Q: The target is a DUF6036 domain-containing protein from Chloroflexota, with this sequence: MNPQIQTALIMHDFFVEDLKLEYAIIGGIALQFWGEPRFTQDVDITIRDRLDIADLVKVTTEAFGSRVSDPYQFAKATRMILLNVENVDVDVAIALRSYEEFLFKRSQPFEVEPGKEIFICSAEDLIIHKALAGRPQDLADIQSIIYRQGDNLEVRYIRSWLTDFSNALADDSILDRFEQAWAKK

The starting minibinder is: RRRRRRRRERLLADMREVFASYGISYARELLVFVLFVLEEEDPEEFVRNFREFLRERRRARRRR

Co-folded model of the target and the binder:
Amino acid sequence: MNPQIQTALIMHDFFVEDLKLEYAIIGGIALQFWGEPRFTQDVDITIRDRLDIADLVKVTTEAFGSRVSDPYQFAKATRMILLNVENVDVDVAIALRSYEEFLFKRSQPFEVEPGKEIFICSAEDLIIHKALAGRPQDLADIQSIIYRQGDNLEVRYIRSWLTDFSNALADDSILDRFEQAWAKK
Amino acid sequence: RRRRRRRRERLLADMREVFASYGISYARELLVFVLFVLEEEDPEEFVRNFREFLRERRRARRRR
């Protein structure tokens, strides 16, 4: 088992068993389950936090090493907690309400070892994240997810959120990235 | 109208620079920004905390 998946299992036990918090793995690890796998060094996680931010920062940085000198100030400023877990970088995003509540509802478990699972964001939410990012590799990733998942994708859900995001940012390219990839399938 | 747009664009650019400097996904800062826009037009506390962080970051870089 590669170090990133081992670290994801450590974080699963920490969030679920110790903190009783919901989480979802996103980014490069999530891509391995939905699209064309590519090497990733980091573990990217979104958590559905119910703790005070000071308490969350304290418990996470006491359990694992912080990659920033003032993690409380950093978390307040960015909603991120940056950890080092046995030499693997773990980026923890503190979820916002609205959209990310839907992300958690759609997240699902994957068994990575007998009896051990990790929670992965949906293919649709991974596409939404990559359409926002919009780098050339993100566009290729969207195409690979569409290719692998095909008709299993809930396209109406993707369009609804990307439309809202495009309107809020006055940037039609966000929705257009998905639509161009979808049209090519 | 134009002044508000320019302030939001500058904030997003600063967020992008900070997140990128720590290797954080570009989508994360944009997702945070858009969700504040959709839910709160003027997130005073977030902007204040982020500006305070920028000031401390600039001070730390000058001491080197």
């Amino acid at each position: 088992m590669n170090p990133q998946i081992q670290t994801a299992l450590i974080m699963h036990d920490f969030f679920v068993e110790d903190l009783k918090l919901e989480y979802a793995i996103i980014g490069g690890i999530a891509l391995q389950f939905w699209g064309e796998p590519r090497f990733t060094q980091d573990v990217d996680i979104t958590i559905r936090d119910r703790l005070d931010i000071a308490d969350l920062v304290k418990v996470t940085t006491e359990a694992f090493g912080s990659r920033v000198s003032d993690p409380y100030q950093f978390a307040k400023a960015t909603r991120m907690i940056l950890l080092n877990v046995e030499n693997v970088d773990v980026d923890v995003a503190i979820a916002l309400r609205s959209y990310e509540e839907f992300l958690f509802k759609r997240s699902q478990p994957f068994e990575v070892e007998p009896g051990k699972e990790i929670f992965i964001c949906s293919a649709e939410d991974l596409i939404i994240h990559k359409a926002l990012a919009g780098r050339p590799q993100d566009l290729a990733d969207i195409q690979s997810i569409i290719y692998r998942q095909g008709d299993n994708l809930e396209v109406r859900y993707i369009r609804s959120w990307l439309t809202d995001f495009s309107n809020a940012l006055a940037d039609d390219s966000i929705l257009d990235r998905f639509e161009q990839a979808w049209a090519k399938k | 109208r134009r002044r508000r747009r320019r302030r939001r664009e500058r904030l997003l650019a600063d967020m992008r620079e900070v997140f990128a400097s720590y290797g954080i996904s570009y989508a994360r800062e944009l997702l945070v920004f858009v969700l504040f826009v959709l839910e709160e037009e003027d997130p005073e506390e977030f902007v204040r905390n982020f500006r305070e962080f920028l000031r401390e970051r600039r001070r730390a870089r000058r001491r080197r």

A: All the structures and binding effects discussed here come from computation, not from measurements at the bench.

Q: What does the binder mutation N49Q do?

A: The mutant is predicted to bind more weakly. N49, in the binder's third helix, rests against the target's K76, whereas the longer glutamine only grazes K76 and A77. That looser fit may be the cost, and new contacts from the binder's Y26 to the target's I26 and D44 do not make up for it.

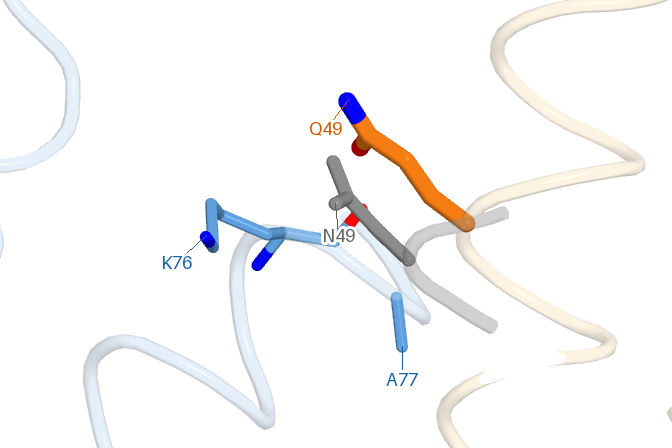
N49Q beside the target's K76 and A77, with the old side chain in gray, the new one in orange and target residues in blue. These views use one predicted model apiece and draw its polar contacts as dashes; the text follows the consensus of the predictions, so the two can differ.

Q: What about Y22W, in the first helix?

A: It is strongly disfavored by the calculation. The parent's Y22 lies against a hydrophobic patch formed by the target's V68, F74 and L82. Tryptophan may be too bulky there, but the mutant cannot be placed reliably on the target, so its contacts are unknown.

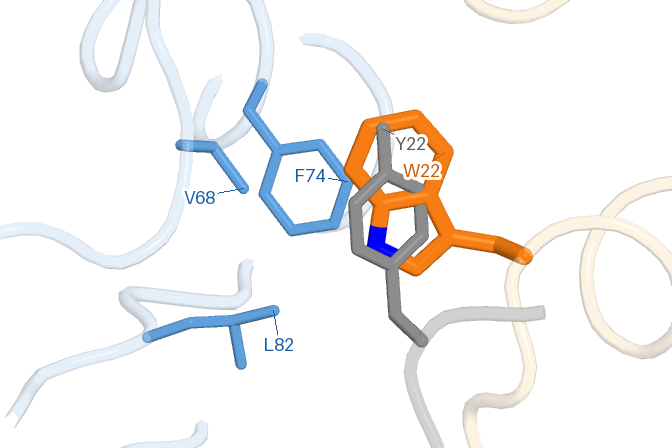
Y22W laid onto the parent's pose, with the target's V68, F74 and L82.

Q: And F50Y, in the third helix?

A: This is predicted to be highly deleterious. F50 sits against the target's small, nonpolar A77. Tyrosine adds a hydroxyl, which is costly to bury without a hydrogen-bond partner. That explanation is tentative, since the calculation finds no trustworthy binding arrangement for the mutant.

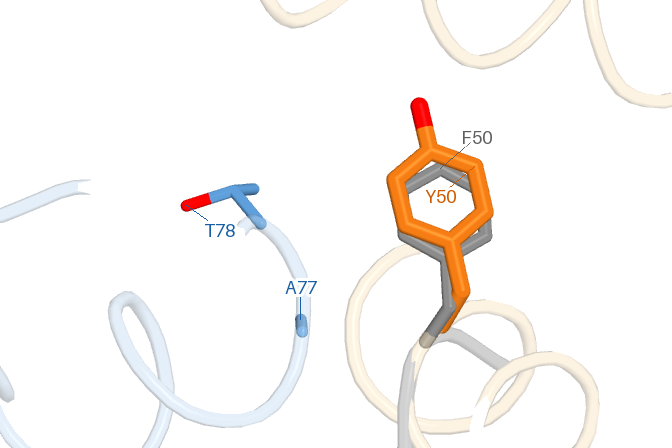
F50Y with the target's A77 and T78.

Q: How does N49F fare?

A: It is predicted to be neutral, so the parent stays. Phenylalanine leans on the target's K76 just as asparagine does. Since a large ring is tolerated and glutamine is not, keeping that contact seems to matter more than size or polarity.

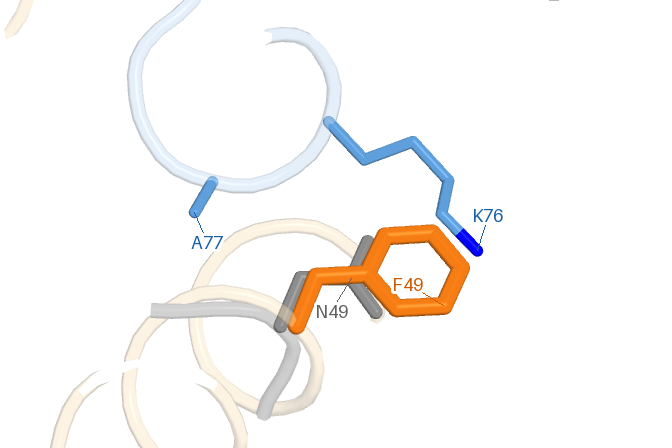
N49F next to the target's K76 and A77.

Q: What happens with L30F, in the second helix?

A: The mutation is predicted to destabilize the complex. L30 touches the target's L132, and phenylalanine keeps that contact while also reaching A133. The contacts alone do not explain the loss, though a rigid, flat ring may fit this spot less well than a branched leucine.

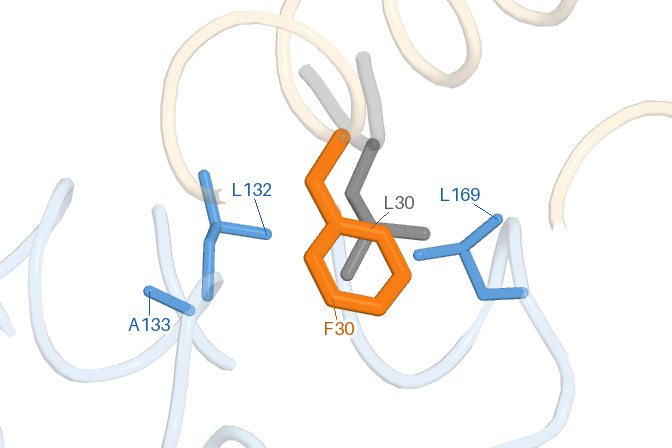
L30F with the target's L132, A133 and L169.

Q: What is the effect of R8Y, in the first helix?

A: The mutant is predicted to bind more tightly, and it becomes the parent. Neither arginine nor tyrosine makes lasting contact with the target here. Elsewhere, the binder's A27 meets the target's L132 and its F46 meets A77, while the binder's L30 leaves L132, and its L35 and L38 leave F165. The benefit looks indirect. Removing a charge from a long run of arginines may steady the helix, but the contacts do not settle the cause.

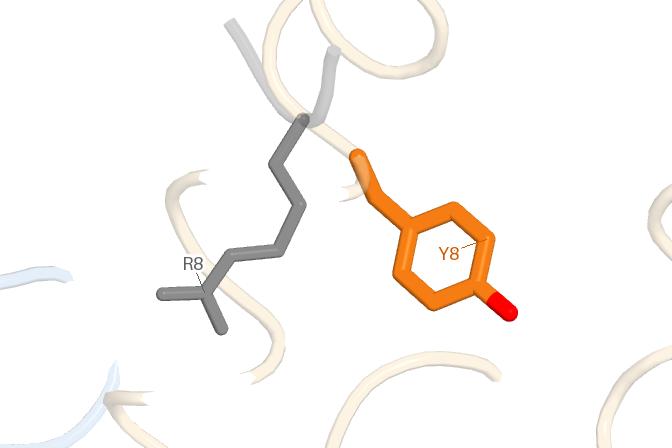
R8Y, with no target residue close enough to be drawn.

Q: What about R5H, earlier in that helix?

A: Predicted binding is essentially unchanged, and R5 is kept. In the parent, the arginine touches the target's L169 and hydrogen-bonds to its backbone. Histidine keeps the touch without the bond, while the binder's F36 picks up the target's R79. That hydrogen bond appears dispensable in this setting.

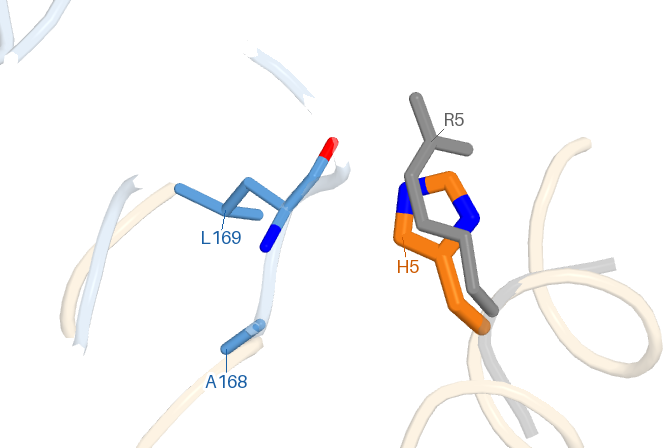
R5H beside the target's A168 and L169.

Q: And F36V, in the second helix?

A: It is predicted to stabilize the complex and is carried forward alongside R8Y. Valine meets the target's L96 as phenylalanine does, so the ring seems unnecessary. The binder's R5 now hydrogen-bonds to the backbone of the target's A168 and touches A170, and the binder's E56 gains a hydrogen bond to the target's Q73. A smaller side chain may let the binder settle better at these other sites.

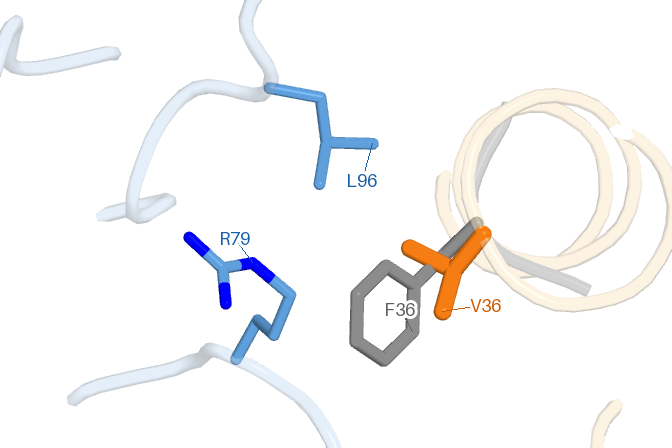
F36V with the target's R79 and L96.

Q: How does L38Y, further along that helix, compare?

A: The calculation disfavors it. L38 nestles against the target's A168, which tyrosine only brushes. The binder's R1 also loses its salt bridge and hydrogen bond to the target's D164, and R5 loses its hydrogen bond to A168. The larger ring may unsettle the nearby start of the binder's first helix.

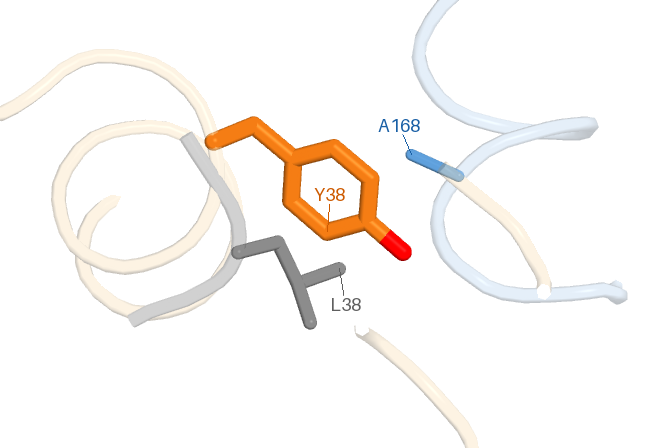
L38Y next to the target's A168.

Q: What does V32N do, also in the second helix?

A: It is predicted to make little difference, so valine stays. V32 only skims the target's T78 and L96, while asparagine hydrogen-bonds to the backbone of T78. However, the binder's Y26 and R28 lose their hydrogen bonds to the backbone of the target's G28 and I94, respectively, and its F46 moves from the target's A77 to R79. The gains and losses plausibly cancel.

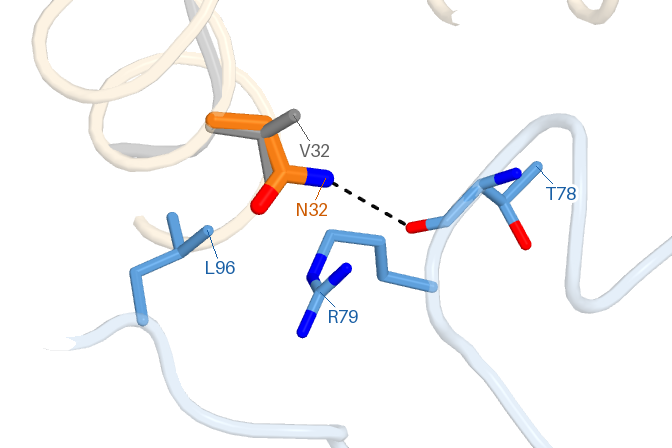
V32N with the target's T78, R79 and L96.

Q: What about M15V, in the first helix?

A: Much weaker binding is predicted. Neither side chain holds a persistent contact with the target, yet the binder shifts position. Its F19 gains the target's M80, while its R1 lets go of D164 and A168. Valine is shorter and less suited to helices than methionine, so the damage may begin in the binder's own fold.

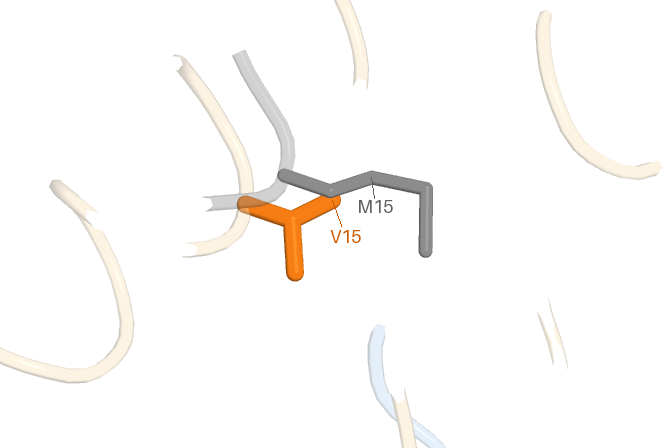
M15V, with no target residue near enough to be shown.

Q: And L12F, one helical turn earlier?

A: This is predicted to destabilize the complex greatly. L12 lightly touches the target's L169, and phenylalanine has no consistent target contact. The binder's R1 loses its bonds to the target's D164, its Y26 trades the target's G27 for R135, and its F19 and L31 gain the target's M80 and H129, respectively. Such scattered changes suggest that the ring disturbs how the binder's helices fit together.

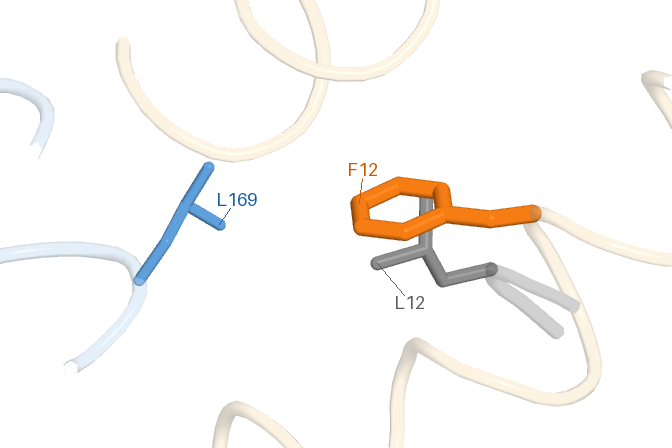
L12F beside the target's L169.

Q: What comes of reversing a charge in the second helix with E39R?

A: The mutation is predicted to be neutral and is not kept. E39 sits near the target's D164, another negative charge, and arginine turns that pairing into a salt bridge. But the binder's R1 loses its own bonds to D164 and its contact with the target's A168. One arginine seems simply to replace the other.

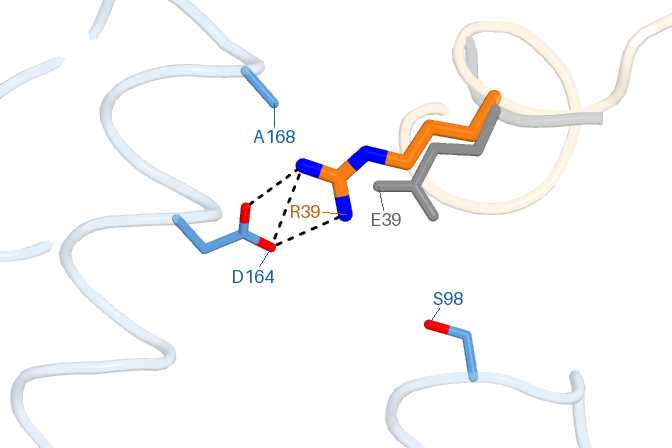
E39R with the target's S98, D164 and A168.

Q: How does L30Y turn out?

A: It is predicted to bind far more weakly. In the current parent, L30 touches the target's L132 and L169, while tyrosine keeps only L132. The binder's R1 and R5 lose their bonds to the target's D164 and A168, despite new contacts from R1 to the target's N167 and from the binder's F46 to T78. Together with L30F, this suggests that aromatic rings suit the position poorly.

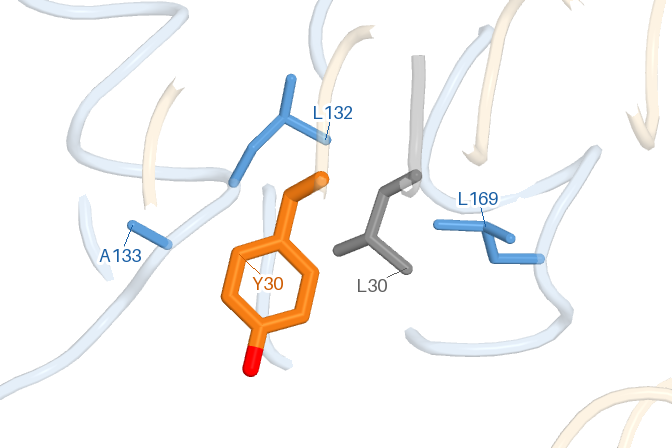
L30Y with the target's L132, A133 and L169.

Q: And R1N, at the binder's N-terminus?

A: The calculation heavily disfavors it. R1 forms a salt bridge with the target's D164, hydrogen-bonds to its backbone and touches A168. Asparagine keeps A168 and bonds to the backbone of the target's N167 instead, but has no charge to offer D164. The binder's R5 and Y26 also lose their hydrogen bonds to the target's backbone, and its L30 leaves L169. Unlike in E39R, no replacement salt bridge forms, which may explain the different outcome.

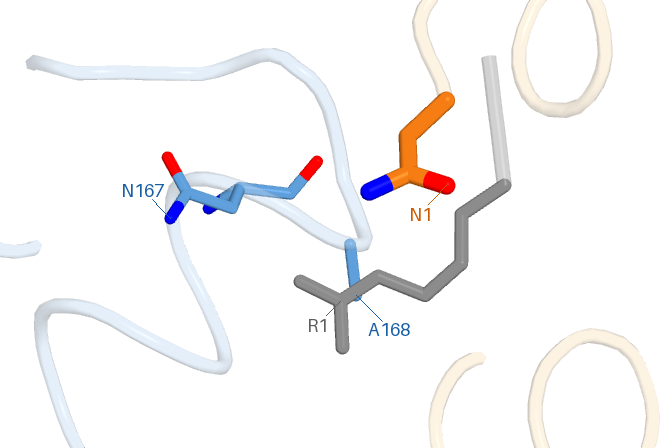
R1N, with the parent binder laid onto the new pose, beside the target's N167 and A168.

Q: Which design is best overall?

A: The one carrying R8Y and F36V. It is predicted to bind far more tightly than the starting design, with a confidently modelled interface.

Its sequence is: RRRRRRRYERLLADMREVFASYGISYARELLVFVLVVLEEEDPEEFVRNFREFLRERRRARRRR

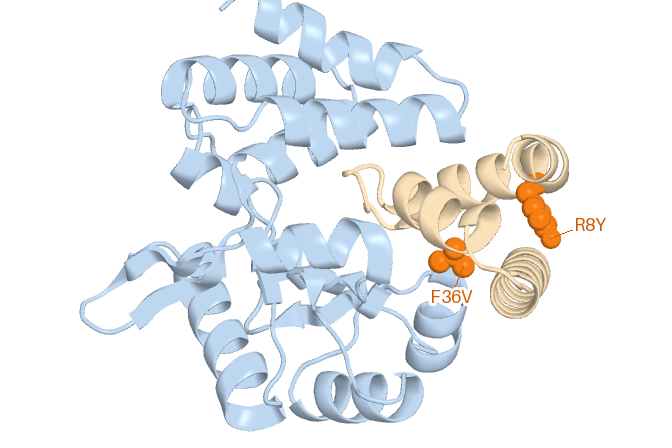
The whole final complex, with the target in pale blue, the binder in pale orange and the side chains that differ from the start as orange spheres.

Q: What does this target want from a binder?

A: The predictions favor broad hydrophobic contact supported by polar anchors. The binder's second helix lays L30, L31, F33, V34, L35, V36 and L38 across the target's L96, Y99, L132, F165, A168 and L169. Leucine is preferred to the aromatics tried at 30 and 38, and valine to phenylalanine at 36. On another patch, the binder's Y22, I24, F50 and F53 cover the target's V68, F74, A77, M80 and L82, with tyrosine favored at 22 and phenylalanine at 50.

Among polar contacts, the predictions favor a positive partner for the target's D164, supplied by R1. The binder's R28 also pairs with the target's E100, though no mutant tests that position. Binder positions 5, 32 and 39 tolerate the alternatives tried, and 49 accepts phenylalanine but not glutamine.

Residues with little or no target contact matter too, with the calculation preferring Y8, L12 and M15 in the binder. It argues against adding bulk at 12, 22, 30, 38 or 50, shortening M15, or leaving the target's D164 without a salt bridge.